# Designing a minibinder against an ABM domain-containing protein

The target is an ABM domain-containing protein from Oceanospirillaceae.

Target sequence: MIRVLIERNIMDGLEDIYEESVRNILQSAIQAPGFLAGESMKDASNPLRRLTLSKWRSIQDWNNWNNSNQRTELMYKIDPMLSEPEKITILEHA

Starting minibinder sequence: HLLEFTEEKVRELVERLREALDVEAKGSMSSRGVAVTLESPSGKRAAVVLSRAGVVFFFSKDPDFVEEVKDDVERIVREIFG

Co-folded model of the target and the binder:
Amino acid sequence: MIRVLIERNIMDGLEDIYEESVRNILQSAIQAPGFLAGESMKDASNPLRRLTLSKWRSIQDWNNWNNSNQRTELMYKIDPMLSEPEKITILEHA
Amino acid sequence: HLLEFTEEKVRELVERLREALDVEAKGSMSSRGVAVTLESPSGKRAAVVLSRAGVVFFFSKDPDFVEEVKDDVERIVREIFG
Repeated sequence: MIRVLIERNIMDGLEDIYEESVRNILQSAIQAPGFLAGESMKDASNPLRRLTLSKWRSIQDWNNWNNSNQRTELMYKIDPMLSEPEKITILEHA
Repeated sequence: HLLEFTEEKVRELVERLREALDVEAKGSMSSRGVAVTLESPSGKRAAVVLSRAGVVFFFSKDPDFVEEVKDDVERIVREIFG
């Protein structure tokens, strides 16, 4: 079991459309093999900084989702909202 | 071929959208994209996001408003950014 932390910074004024877009990508991820849980959060002191934390059965299941056509298509809409590239951190139990 | 975004081009985009559509408009940009929020006098809202690949995305709770503005937005984006 692994956790994946994704950090994103969005351009000002896009908060509502980003939130809808992330909801859609998480709804798609629920259908992916090995998805266990996911949530979307914002930094309380910087609302343009957004995070998702997800749990996956294995790193292979995450890689299959991350490289899927479904995720790629949804990210086409999200990527131009970002002020810098998303940062993906894969976390394992210590 | 990826588009290059400048503050001058984003300012021009916002001004032309205000004039062509009779909307309030606010723009922002990064190296990854350009965003413009639109609001009509009747309170209809949309966001327009332009990718570096030149793809224009429309976001709104009012799909009829998107259809009202879509052709003008796409034309003006093409004229400014190529």

All structures and outcomes here are computed predictions, with nothing measured in a lab.

## The binder's loops and sheet opposite target Pro80

Round 1 changes binder Arg32 to Asn and Phe57 to Arg, and the variant ranks far lower than the start. Arg32, in a loop, forms a salt bridge with target Asp79 and lies against Leu82, Glu84 and Pro85, while Phe57, on strand 4, rests on target Tyr76 and Lys77. The variant cannot be placed reliably, so its contacts are unknown. Asparagine cannot make the salt bridge, and arginine would bring positive charge near target Lys77; either could be costly.

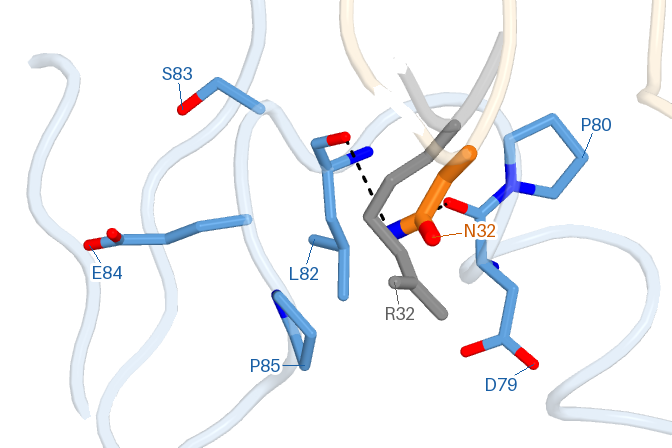
Binder Arg32 to Asn beside target Asp79, Leu82, Glu84 and Pro85, with the old side chain gray, the new one orange and the target's residues blue. Each close-up shows one of several predicted models, with close polar atoms joined by dashes; the text counts only contacts that most of the models share.

Round 2 makes four binder substitutions, Gly33 to Trp, Val34 to Trp, Leu50 to Asp and Phe59 to Val, giving a far poorer predicted binder. The first three are strand positions that only graze target Met11 or Pro80, whereas loop residue Phe59 covers target Ile17 and Met81. No dependable binding mode emerges. Two bulky indoles, a charge in the sheet and a lost aromatic contact are all plausible causes.

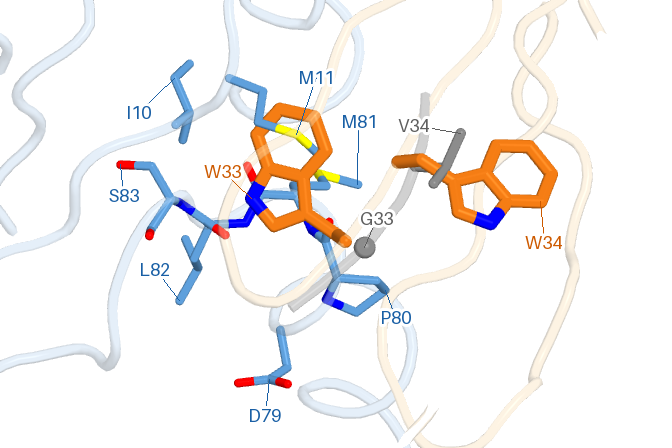
Binder Gly33 to Trp and Val34 to Trp, overlaid on the earlier design's pose, near target Met11 and Pro80.

In round 3, binder Arg32 to Ala and Val49 to Ile together rank far lower. Alanine gives up the charge pairing with target Asp79, and isoleucine enlarges a strand 3 side chain already touching target Pro80. With no trustworthy model of the complex I cannot separate the two, though the missing arginine echoes round 1. The start remains the working design.

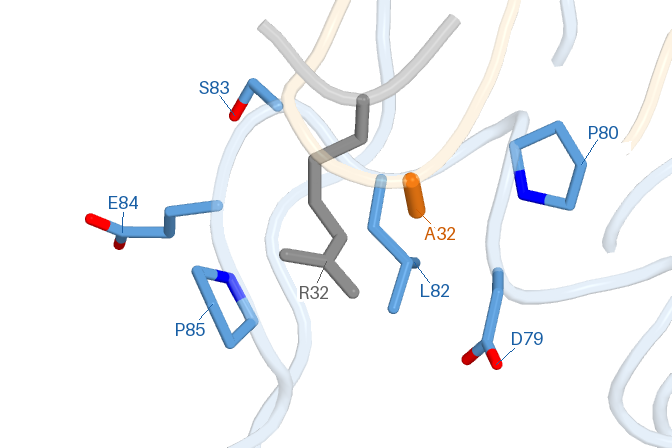
Binder Arg32 to Ala, with target Asp79, Pro80 and Leu82 through Pro85.

Round 4 combines binder Gly33 to Val, Val49 to Ser, Phe57 to His and Val73 to Ile. It ranks higher and becomes the working design. Val33 gives target Met11 a hydrophobic partner where glycine hardly reached. Ser49 still touches target Pro80 and adds a hydrogen bond to its backbone, which valine's side chain cannot do. His57 sits on that same proline, rather than on target Tyr76 and Lys77, and position 73, in helix 2, stays off the interface.

The binder's other contacts adjust too. Arg32 gains hydrogen bonds to the backbone of target Asp79 and Leu82 while losing its packing against Leu82 and Pro85, and Ser30 moves its hydrogen bond from the backbone of target Leu82 to that of Ser83. The new bonds and the Met11 contact probably help, but no one substitution can take the credit.

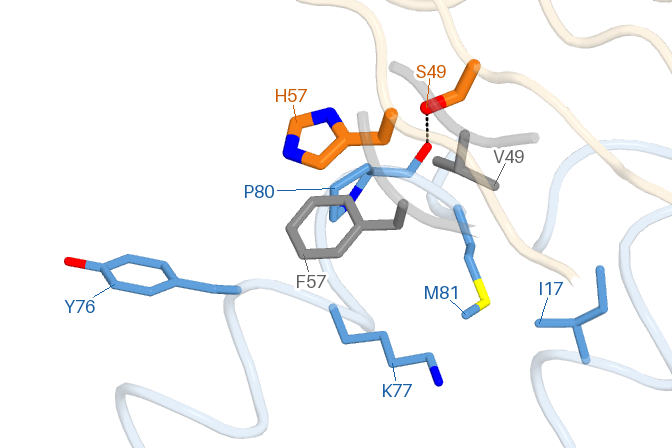
Binder Val49 to Ser and Phe57 to His, with target Tyr76, Lys77, Pro80 and Met81.

## The rim of the interface and the scaffold behind it

Round 5 takes binder Met29 to Ile, Val48 to Phe and Ser51 to Asn, yielding a better predicted binder, so all three are kept. Position 29, on strand 1, only brushes target Met11 before and after, and neither strand 3 position holds a lasting contact on either side of this change. Elsewhere, binder Arg32 regains target Pro85 and Phe59 picks up target Pro80, against which Ser49 no longer packs. The substituted residues' own contacts do not explain the gain, which may be indirect.

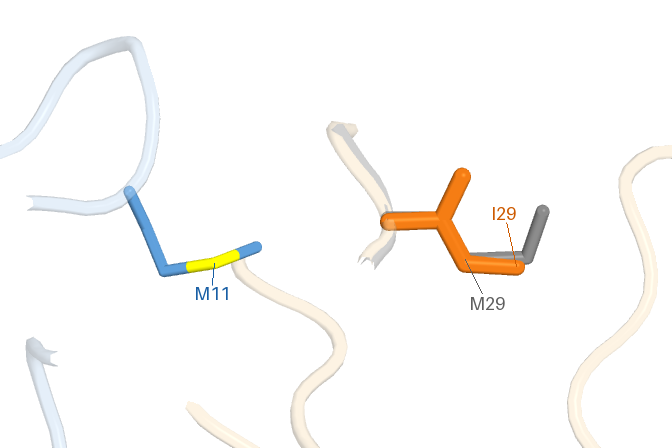
Binder Met29 to Ile next to target Met11.

Round 6 tries binder Glu4 to Arg, Pro41 to Arg, Lys44 to Glu and His57 to Phe. The variant ranks about level with the working design and is not kept. The first three alter charge at positions that never settle against the target. Phe57 retains histidine's contact with target Pro80 and adds Tyr76, while binder Phe59 reaches target Leu14. Either ring seems acceptable at 57, and extra contacts need not lift a design.

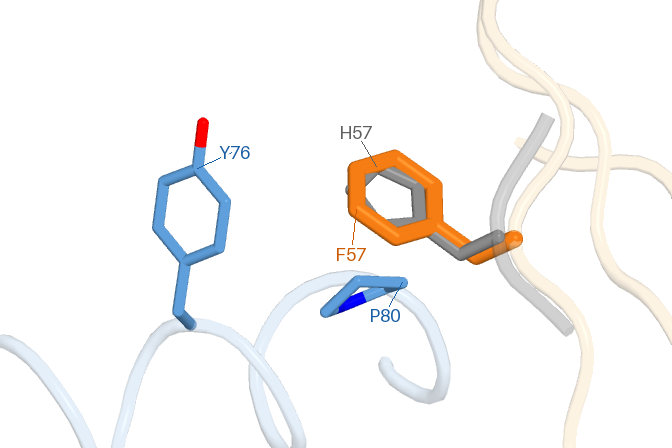
Binder His57 to Phe beside target Tyr76 and Pro80.

With binder Ile29 to Met, Val33 to Gly, Phe48 to Val and Ile80 to Val, round 7 ranks far lower. The prediction finds no convincing placement. Of the replaced residues, only Val33 presses on the target, at Met11, which makes it the natural suspect. Yet three of these substitutions merely restore starting residues, so their combination with the rest, or the trimming of binder Ile80 in helix 2, may also matter.

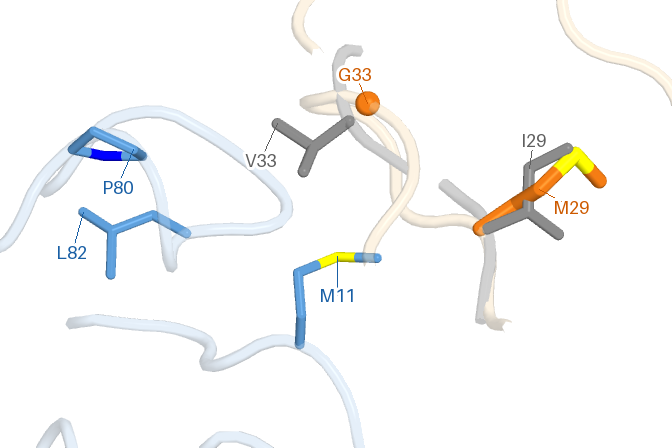
Binder Val33 to Gly and Ile29 to Met, superposed on the earlier design's pose, with target Met11, Pro80 and Leu82.

Round 8 changes binder Ser31 to Pro and Lys61 to Leu. The result ranks higher, and both loop substitutions join the working design. Lys61 only skims target Glu20, whereas Leu61 settles on target Ile17, and nearby binder Phe59 extends to target Leu14. A hydrophobic side chain plausibly suits this patch better than a loosely held charge. Position 31 has no persistent contact either way, but proline might stiffen the loop carrying Arg32, so either substitution could be responsible.

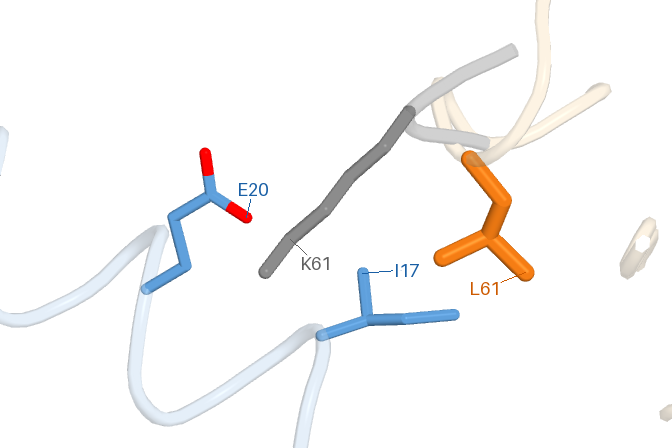
Binder Lys61 to Leu near target Ile17 and Glu20.

## Around target Met11 and the Asp79 to Pro85 segment

Round 9 introduces binder Ser30 to Thr, Val33 to Ala, His57 to Arg and Leu61 to Asn, and produces a much poorer predicted binder. In the working design, Ser30 lies against target Met11 and Ser83, and the other three meet target Met11, Pro80 and Ile17, respectively. The variant's docking is too uncertain to read. Shrinking Val33, removing the ring at 57 and making 61 polar could erode packing at several places at once.

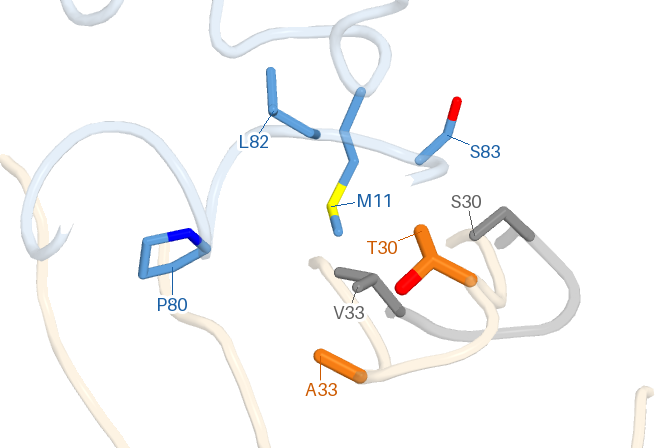
Binder Ser30 to Thr and Val33 to Ala, with target Met11, Pro80, Leu82 and Ser83.

Round 10 makes binder Arg32 to Ala, Val33 to Ile, His57 to Phe and Leu61 to Phe, and it ranks far lower. Here the new contacts can be read. Ile33 keeps target Met11, Phe57 keeps target Pro80, and Phe61 spreads from target Ile17 onto Asp16 and Glu20. Ala32, however, just grazes target Ser83, without arginine's salt bridge, its hydrogen bonds to the backbone or its packing along target Leu82 to Pro85. Since the other positions hold their partners, losing arginine is the likeliest cause.

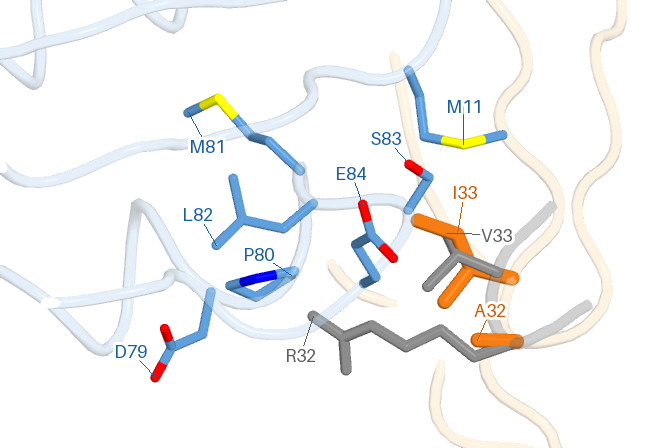
Binder Arg32 to Ala and Val33 to Ile, with target Met11 and Asp79 through Glu84.

## The sheet face and the target's Leu14, Ile17 and Met81 patch

In round 11, binder Ser30 to Met, Arg32 to His, Ser49 to Phe and Phe59 to Trp give a far poorer predicted binder. There is no reliable complex to inspect. Histidine lacks arginine's reach and is mostly uncharged, and phenylalanine cannot replace serine's hydrogen bond to target Pro80. Phe59 already fits against target Leu14, Ile17, Pro80 and Met81, so tryptophan there, with added bulk at 30 and 49, may crowd the interface.

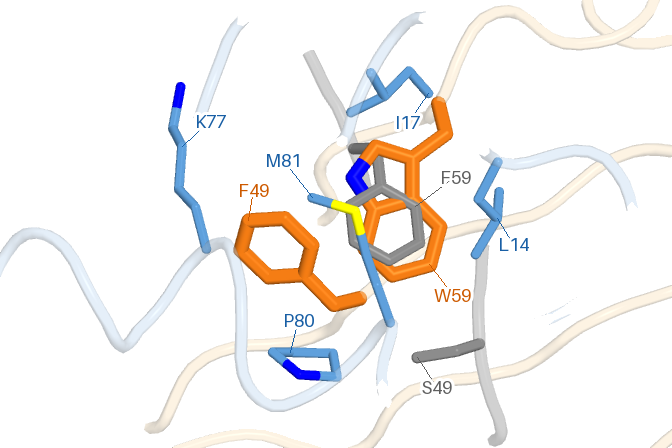
Binder Phe59 to Trp and Ser49 to Phe, with target Leu14, Ile17, Pro80 and Met81.

Round 12 takes binder Ser30 to Thr, Arg32 to Met, Ala47 to Val and Phe59 to Leu, and ranks far below the working design. Val47, on strand 3, makes firm contact with target Ile17, which alanine scarcely reached, but the other positions give ground. Thr30 keeps target Met11 and drops Ser83. Leu59 keeps target Ile17 and Pro80 and drops Leu14 and Met81. Met32 holds no lasting contact at all, suggesting that a long side chain cannot stand in for arginine's charged, hydrogen-bonding tip.

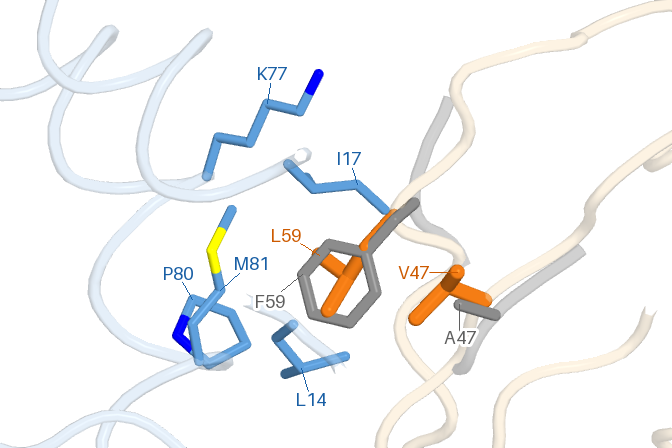
Binder Phe59 to Leu and Ala47 to Val near target Leu14, Ile17, Pro80 and Met81.

Round 13 tests binder Arg32 to Lys, Ala35 to Glu, Ser49 to Lys and Phe59 to Glu; the variant ranks much lower. Ala35, on strand 2, normally sits against target Met11 and Leu14, while Ser49 and Phe59 meet the largely nonpolar surface around target Pro80. Burying charges at these positions is probably expensive, though no clear binding mode is found. In that company, the round says little about whether lysine could serve at 32.

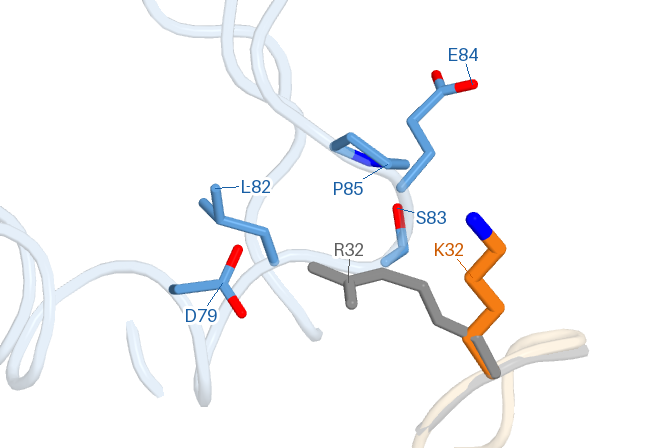
Binder Arg32 to Lys, overlaid on the earlier design's pose, with target Asp79 and Leu82 through Pro85.

Round 14 brings binder Ser30 to Asn, Val33 to Leu, Ala35 to Met and Ser49 to Leu, for a far poorer predicted binder. The first three positions cluster around target Met11, and each grows larger, while Leu49 lacks the hydroxyl that bonds to target Pro80. The variant's placement is unresolved, but I suspect that small side chains let this face approach the target closely.

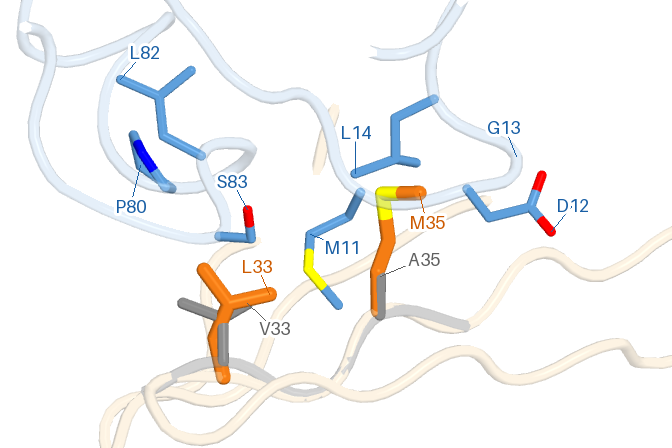
Binder Ala35 to Met and Val33 to Leu, superposed on the earlier design's pose, with target Met11 through Leu14 and Pro80.

In round 15, binder Ser49 to Asn, His57 to Phe and Leu61 to Phe rank far lower. The original residues engage target Pro80 and Ile17, and their replacements cannot be located with confidence. Phe57 appears tolerated in round 6, and both phenylalanines find partners in round 10. That points tentatively to Asn49, which is polar but may be too long to reproduce serine's hydrogen bond, although Phe61 is not cleared.

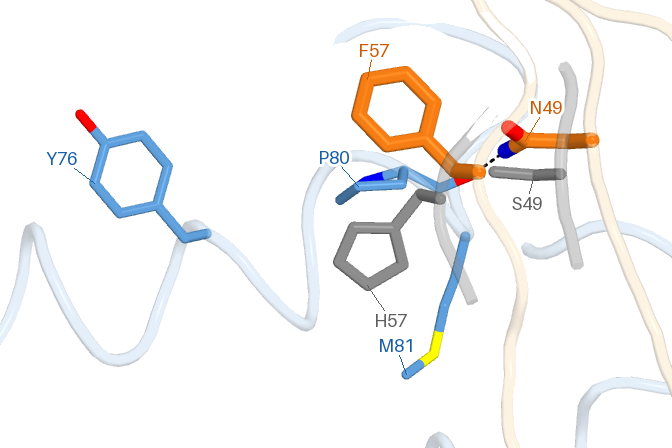
Binder Ser49 to Asn and His57 to Phe beside target Tyr76, Pro80 and Met81.

Round 16 pairs binder Val34 to Gln with Phe59 to Met. The variant ranks lower, and the working design stands. Position 34 only brushes target Met11 in either form. Met59 reaches target Leu14, Ile17, Pro80 and Met81 just as phenylalanine does, but binder Leu61 loses target Ile17. A rigid ring may organize this patch better than a flexible chain, or the strand may miss its β-branched valine.

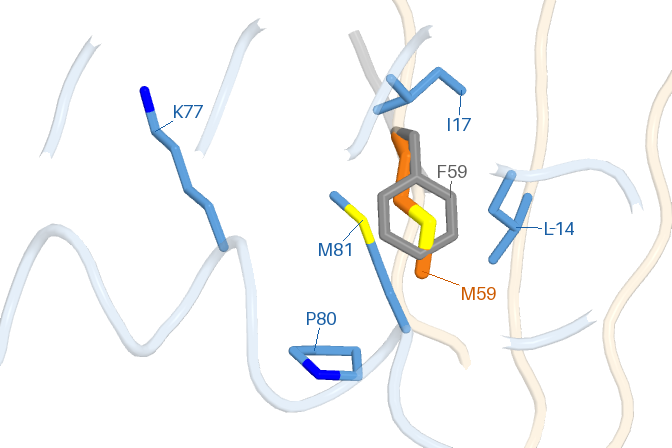
Binder Phe59 to Met, with target Leu14, Ile17, Pro80 and Met81.

## The whole interface

The best design overall is the one from round 8, which carries the substitutions of rounds 4, 5 and 8 and ranks far higher than the start. Its interface is predicted with confidence.

Final sequence: HLLEFTEEKVRELVERLREALDVEAKGSISPRVVAVTLESPSGKRAAFSLNRAGVVHFFSLDPDFVEEVKDDIERIVREIFG

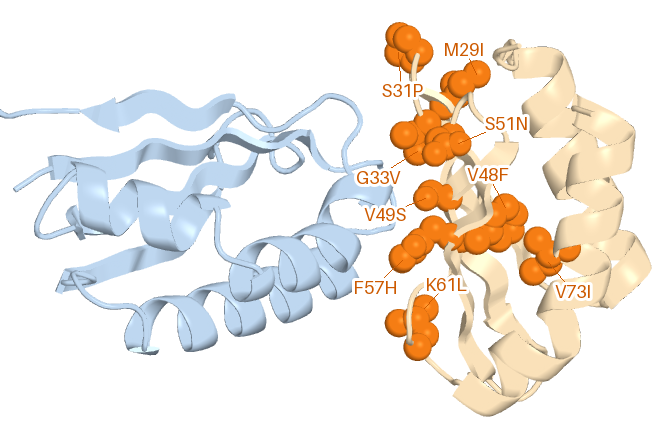
The whole final complex, with the target pale blue, the binder pale orange and the side chains that differ from the start as orange spheres.

Every round changes several residues, so the preferences of single positions are inferences. The predictions favor two polar anchors on the binder. One is arginine at 32, pairing with target Asp79 and bonding to the backbone of Asp79 and Leu82. The other is serine at 49, bonding to the backbone of target Pro80.

Alongside these, they favor closely fitted packing: phenylalanine at 59 across target Leu14, Ile17, Pro80 and Met81, leucine at 61 on target Ile17, and a histidine or phenylalanine ring at 57 on target Pro80. Around target Met11 they favor the compact binder residues Ser30, Val33 and Ala35. Next to these, binder Ser28 bonds to the backbone of target Asp12, and binder Thr37 rests on target Gly13.

The predictions disfavor designs that replace Arg32 or Phe59, enlarge Ser49, strip or crowd the side chains around target Met11, or put charges against the target's nonpolar patch.